# Editing a nanobody against a Bacillales transcriptional regulator

An aspartate on a short helix marks this site on the target, a transcriptional regulator from Bacillales. Nearby lie strands bearing hydrophobic side chains and a loop carrying a lysine and another aspartate. Every structure and outcome here was computed, and none was measured in a laboratory.

Target sequence: MKAQIQKAFSYQQLIDMMYIAKDGSISKRRVKILSMTGDSFQAYCFLRHKKRTFKMDNVLSVMPVIHRERQII

Starting nanobody: EVQLVESGGGLVQAGGSLGLSCSASGLISSLLVAGWYRQAPGKQREFVARIFRSGRLNYADTVKGRFTISRDNAKNTVYLQMNSLKPEDTAVYYCSSITSLVRRYWGQGTLVTVSS

Modelled complex:
């Protein structure tokens, strides 16, 4: 998981992640990673237009956001 | 598929201690998160403790300093050591896990009763 987050940060790749909150609830978050420090990272949350700090261990899955229109020629 | 089986529940006096175990049918080291929840009669199920694959721990504020979660990968088991038990700790305790497919599994529950 840490390597996927590092890769997304290095390429400035927008990602969707599944994240577990302290109460055990699971949510999907769309984020762009701004910085990484040890076992945490700061990211901009596009759904709420806010910077937030996330724990890497709490990230359950990561998927790159690929926004492509199909070209019909 | 993961199957979770709790054990160790029972009756204990206030101030006493009790250890719970949760055996998993799959490798516990492959689970992203494992933990304990509890549900008292007439109340919603609430978080108690969790252990992440990394070994990082979380506890509910109501149990910090009294409860300890741990795991034994060789025995494929998650533990909850409960000390300084109070009547308000009376509940059915459930083991829960989250797999790499982000699927949550639950055990059947084990009853813990703390008498005053």

Numbering runs sequentially along each chain, without an antibody scheme. In the starting model, the binder's CDR2 met the target's helix at Asp57 and Asn58. CDR1 and CDR3 covered the target's Met18, Ile26 and Leu60, while binder Arg50 and Asp61 reached target Lys22. Each step edited the running best and was compared with it.

## Step 1: F52N, L57I and N58D

Predicted binding after F52N, L57I and N58D was weaker. Binder Phe52 had rested against target Asp57 and Asn58, while the other edited CDR2 residues had no steady contact. The variant could not be placed reliably. Losing the aromatic ring is a plausible cause, though the edits were not separated.

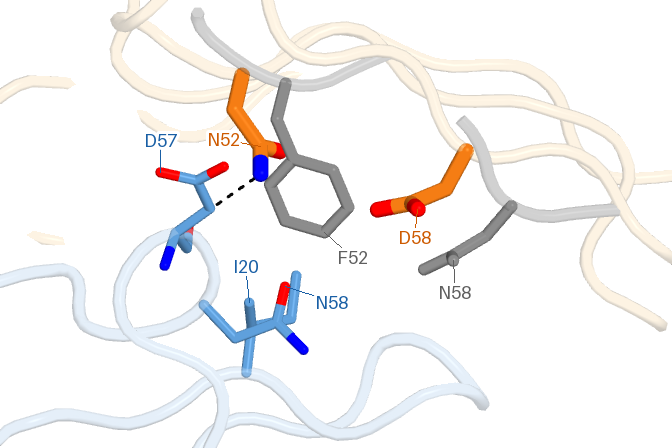
F52N and N58D near target Ile20, Asp57 and Asn58, with old side chains in gray, new ones in orange and target residues in blue. Dashes in these pictures mark polar contacts in a single prediction; the text goes by what most predictions agree on, which may be fewer bonds.

## Step 2: V102L

With V102L, predicted binding deteriorated sharply relative to the running best. Val102 in CDR3 had nestled against target Met18, Ile26 and Leu60, and the leucine variant found no dependable pose. Leucine is also hydrophobic, so its extra length or different branching probably suited this patch poorly.

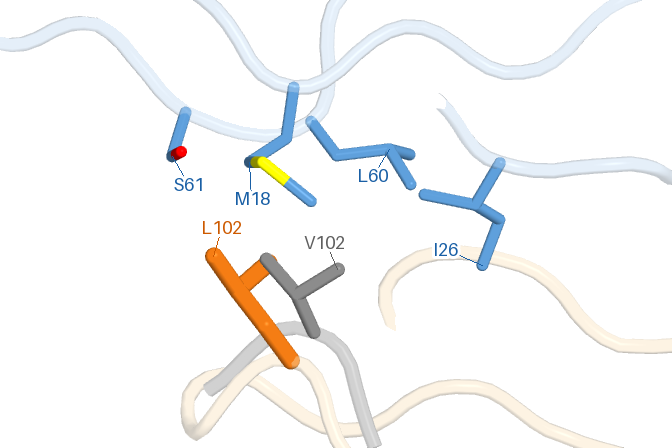
V102L beside target Met18, Ile26, Leu60 and Ser61.

## Step 3: R50V, S54E and V102T

Given R50V, S54E and V102T, affinity would be expected to decrease greatly. In CDR2, Arg50 had hydrogen-bonded to the backbone of target Lys22, and Ser54 to target Asp57. Valine has no side-chain donor, glutamate could repel the aspartate, and threonine would bring a hydroxyl to the hydrophobic patch. Any of these might explain the uncertain placement.

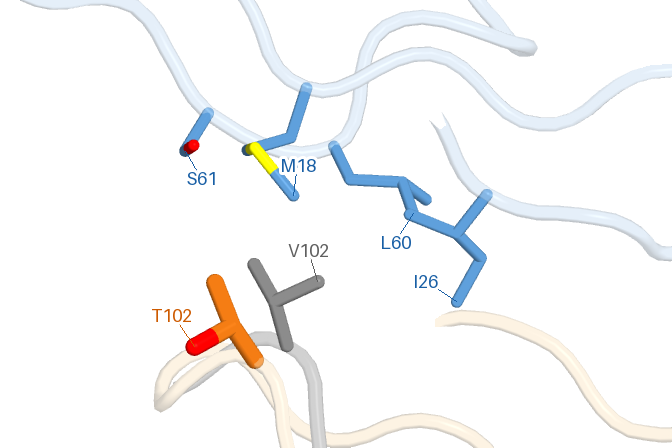
V102T laid onto the earlier design's pose, with target Met18, Ile26, Leu60 and Ser61.

## Step 4: R104W

With R104W, the binder's modelled affinity fell. Arg104 in CDR3 had donated a hydrogen bond to the backbone of target Gly24, and no clear binding mode emerged with tryptophan. A rigid indole presumably could not reproduce the reach of arginine's flexible chain.

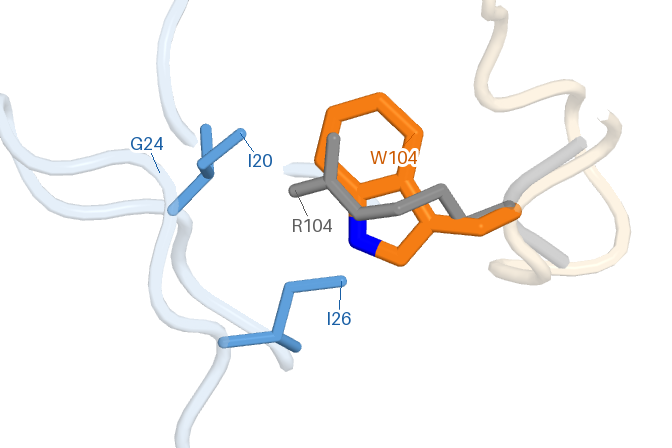
R104W near target Ile20, Gly24 and Ile26.

## Step 5: L32M, R56D and V102Q

The combination of L32M, R56D and V102Q was a predicted downgrade. Leu32 in CDR1 had touched target Leu60, and Arg56 in CDR2 had formed a salt bridge with target Asp57 and a hydrogen bond with target Asn58. The variant's position was unresolved. An acid facing Asp57 and a polar amide replacing binder Val102 were both suspects.

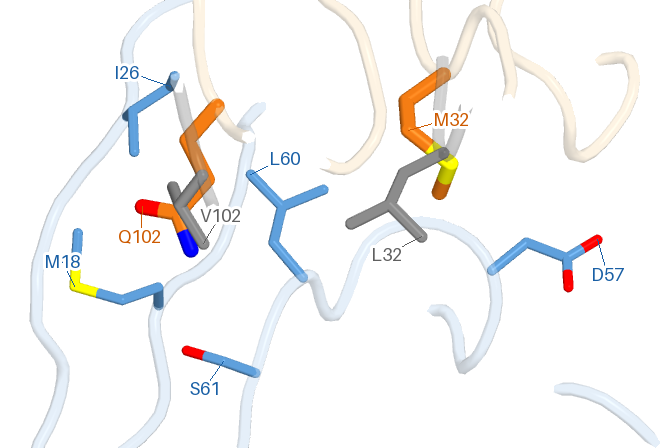
V102Q and L32M among target Met18, Ile26, Asp57, Leu60 and Ser61.

## Step 6: R104S

R104S was evaluated for its predicted effect on binding, and the call was strongly unfavorable. The model gave no trustworthy arrangement. Serine is probably too short to reach target Gly24 as the arginine did. With both a large and a small replacement faring worse, a long hydrogen-bond donor seemed to matter.

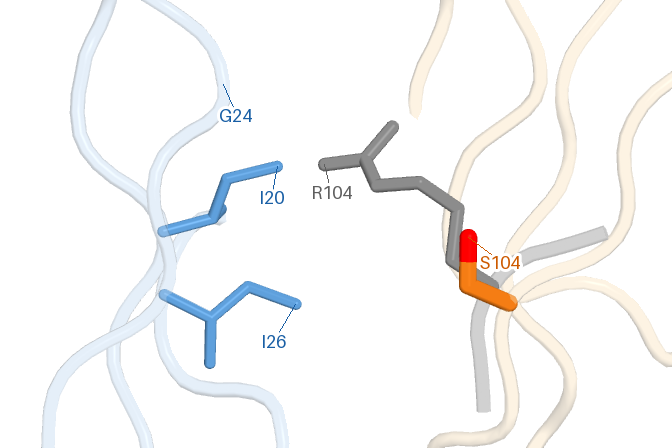
R104S laid onto the earlier design's pose, near target Ile20, Gly24 and Ile26.

## Step 7: R50L, F52N and R104F

Computed binding after R50L, F52N and R104F was much weaker. These edits removed the binder's donors to the backbone of target Lys22 and Gly24, along with the ring that lay against the helix. No convincing complex formed, and the loss could not be assigned to any one edit.

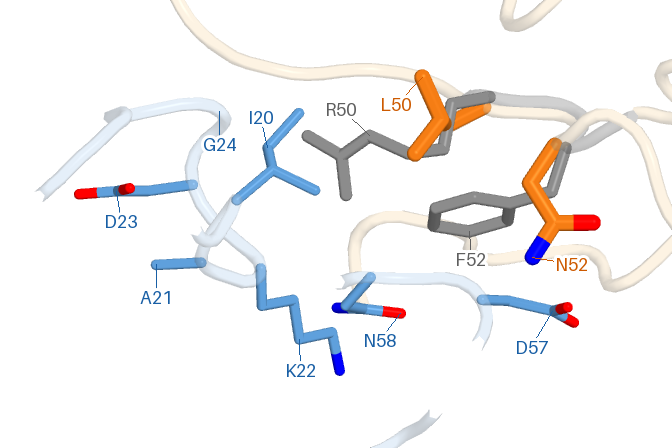
R50L and F52N laid onto the earlier design's pose, with target Ile20 through Gly24, Asp57 and Asn58.

## Step 8: I98M

For I98M, predicted binding deteriorated steeply. Ile98 in CDR3 had sat against target Ile26 and Leu60, whereas the methionine variant had no reliable placement. Methionine keeps the nonpolar character but is longer and unbranched, which suggested that shape counted here.

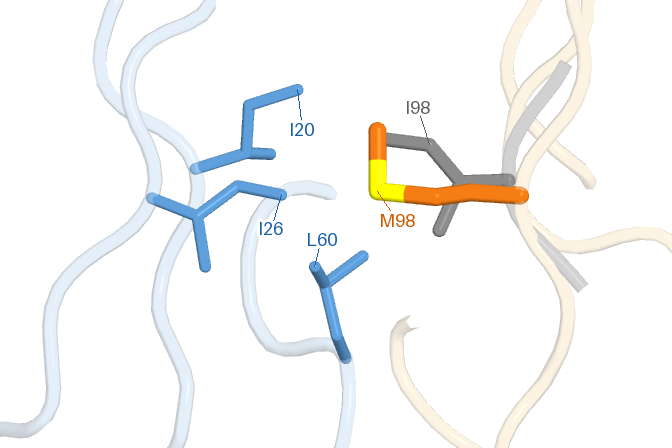
I98M near target Ile20, Ile26 and Leu60.

## Step 9: L101N

With L101N, affinity would be expected to stay about where it was. Neither leucine nor asparagine at this CDR3 position made steady contact with the target, which probably explains the tolerance right beside the sensitive binder Val102. The edit was not kept.

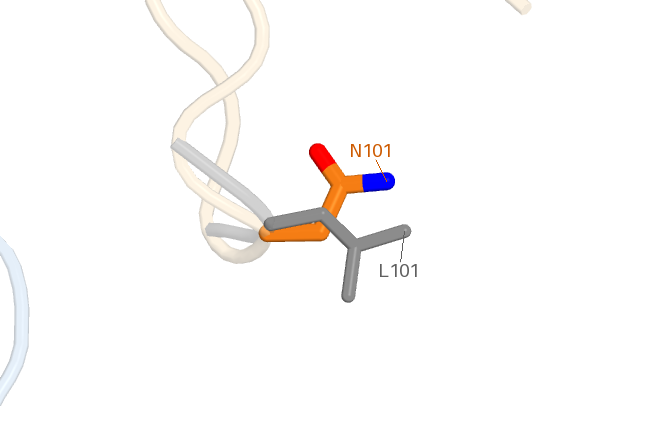
L101N, with no target residue close enough to draw.

## Step 10: I98L

With I98L, the binder's predicted affinity fell a long way. The isoleucine's contacts with target Ile26 and Leu60 gave way to an uncertain pose. Leucine is the same size, so the likelier issue was the loss of branching at the beta carbon, next to the backbone, which methionine also lacks.

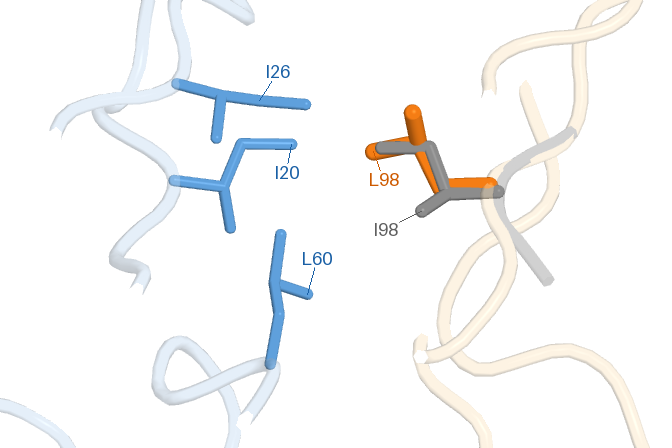
I98L laid onto the earlier design's pose, near target Ile20, Ile26 and Leu60.

## Step 11: A34V

A34V amounted to a roughly neutral edit for modelled binding. This CDR1 position had no steady target contact as either alanine or valine. Framework Tyr37 gained a contact with target Gly24, without a clear benefit, and the starting design remained the running best.

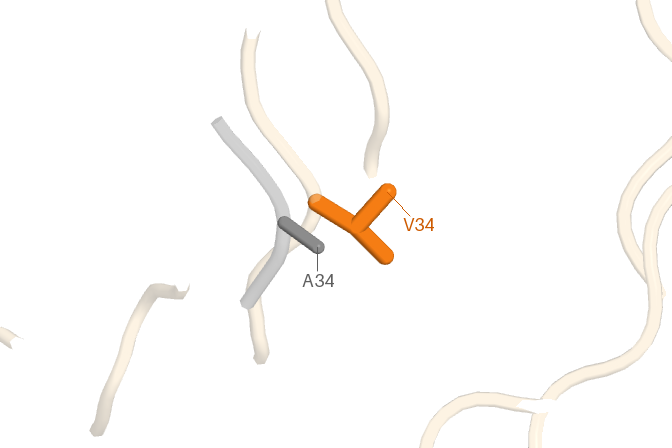
A34V, with no target residue near enough to show.

## Step 12: R56S

R56S was assessed for predicted binding, and the call was favorable. Binder Arg56's salt bridge to target Asp57 and hydrogen bond to target Asn58 disappeared, but serine still touched Asp57 and hydrogen-bonded to it. Framework Tyr37 and Phe47 gained contacts with target Gly24 and Asp23, respectively. The smaller residue may have let the framework settle against the loop. R56S was carried forward.

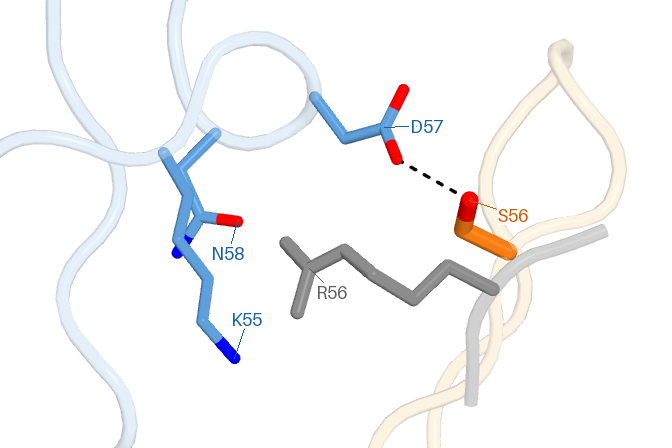
R56S beside target Lys55, Asp57 and Asn58.

## Step 13: R103I

Predicted binding after R103I was about the same. Neither side chain at this CDR3 position steadily engaged the target, consistent with the small effect of removing a charge. The running best kept its arginine.

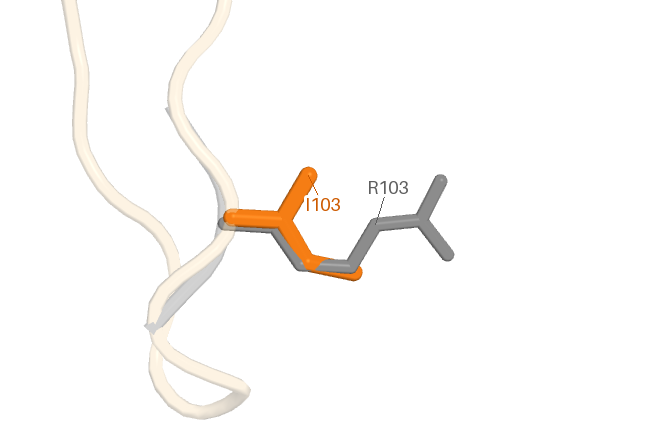
R103I, with no target residue within drawing range.

## Step 14: N58D

With N58D, predicted binding improved on the running best. The binder's Asn58 in CDR2 had only grazed the target's Asn58, whereas aspartate formed a salt bridge with target Lys22. The backbone of binder Tyr59 also gained a hydrogen bond to that lysine.

Binder Arg50 exchanged its bond to the Lys22 backbone for one to target Ala21, and binder Ser56 lost its close packing against target Asp57. Pairing an acid with the lysine plausibly drove the gain, and N58D was kept. Its appearance in step 1 showed how a combination can mask a useful edit.

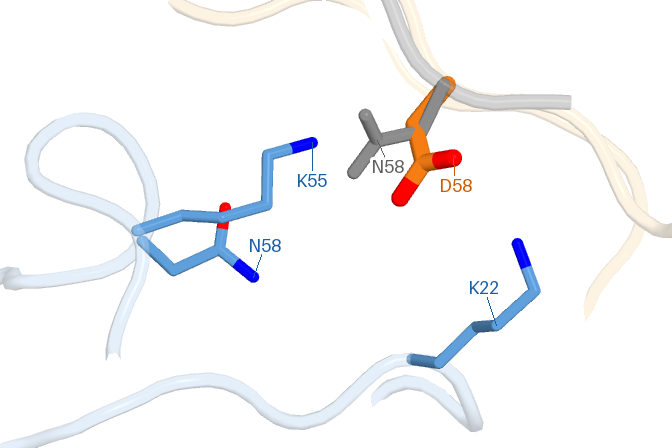
N58D near target Lys22, Lys55 and Asn58.

## Step 15: L32F, R50Y and Y59S

Given L32F, R50Y and Y59S, affinity would probably decrease substantially. Binder Leu32 had contacted target Leu60, Arg50 had engaged target Ala21 and Lys22, and Tyr59 had bonded to Lys22 through its backbone. The variant could not be positioned with confidence. Serine could in principle keep a backbone bond, so the new rings were the more obvious, though unproven, culprits.

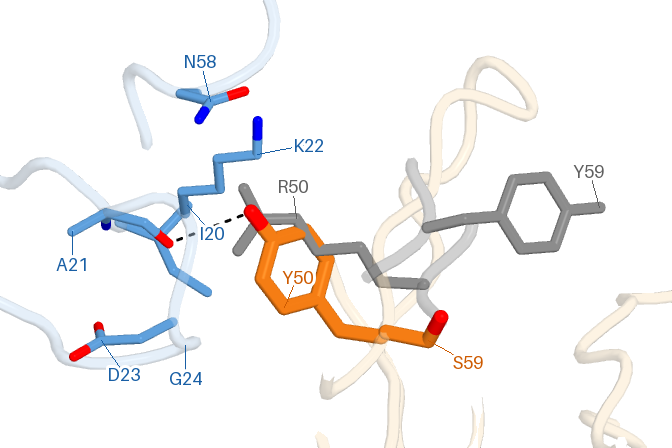
R50Y and Y59S near target Ile20 through Gly24 and Asn58.

## Step 16: S56R, I98V and R103I

With S56R, I98V and R103I, the binder's computed affinity rose. The restored Arg56 regained its salt bridge with target Asp57 and hydrogen bond with target Asn58, though it lay near the like-charged target Lys55. Binder Val98 kept contact with target Ile26 but not Leu60, and Ile103 made no steady contact. Binder Asp58 lost its salt bridge, and Val102 stopped touching Ile26.

Valine retains the beta branch that methionine and leucine lacked, which may explain its tolerance at position 98. The contacts did not fully explain the gain, and no single edit could take credit. All three were carried forward.

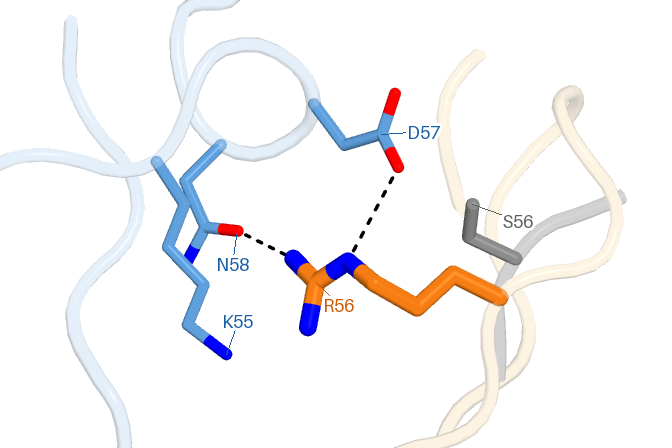
S56R beside target Lys55, Asp57 and Asn58.

## Step 17: L32H, R50T and R56G

Together, L32H, R50T and R56G were a large predicted downgrade. Binder His32 still touched target Leu60, but Thr50 lost the arginine's hold on target Ala21 and Lys22, and Gly56 only brushed target Asp57. Binder Phe52 lost contact with target Ile20. New contacts from binder Phe47 to target Lys22 and binder Val98 to target Leu60 apparently could not offset the missing polar interactions. The edits were dropped.

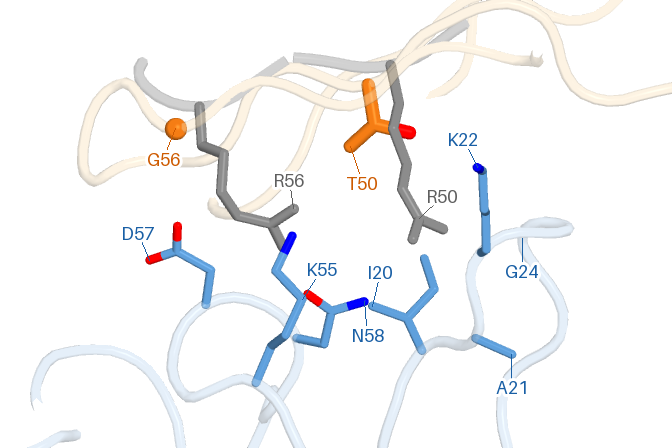
R56G and R50T near target Ile20, Ala21, Lys22, Gly24, Lys55, Asp57 and Asn58.

## What the predictions favor against this target

The overall best design came from step 16 and differed from the start by N58D, I98V and R103I. Its predicted binding was far better than the start's, with a moderately confident interface.

Final nanobody: EVQLVESGGGLVQAGGSLGLSCSASGLISSLLVAGWYRQAPGKQREFVARIFRSGRLDYADTVKGRFTISRDNAKNTVYLQMNSLKPEDTAVYYCSSVTSLVIRYWGQGTLVTVSS

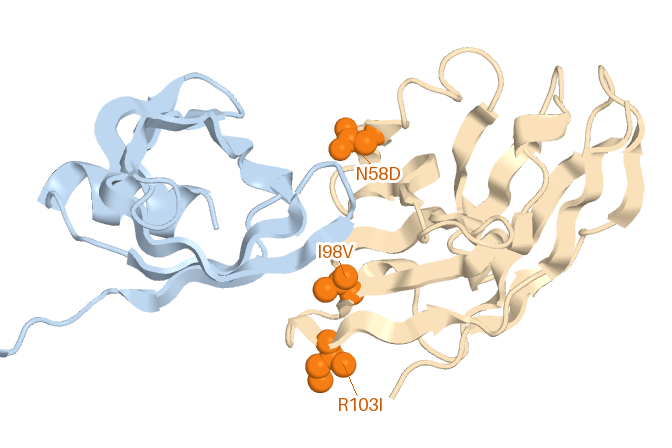
The whole final complex, with the target in pale blue, the binder in pale orange and side chains that differ from the start as orange spheres.

Against the target's Met18, Ile26 and Leu60, the predictions favored compact nonpolar side chains: valine at binder position 102 and beta-branched valine or isoleucine at 98. Binder Leu32 also covered Leu60, but was never edited alone.

At the target's helix, they favored hydrogen-bond donors facing Asp57, namely binder Ser54 and either arginine or serine at 56, depending on the other edits. Binder Phe52 lay against this helix and target Ile20. Around the target's loop, they favored long donors to the backbone, Arg104 and, less certainly, Arg50, with framework Tyr37 and Phe47 alongside. Aspartate at binder position 58 helped, although its salt bridge to target Lys22 did not persist.

Binder positions 34, 101 and 103 tolerated the edits tried. The predictions argued against leucine at 98 or 102, methionine at 98, and replacing Arg104. Evidence from combined edits also cautioned against polar residues at 102, replacing Arg50 or Phe52, and acids facing target Asp57.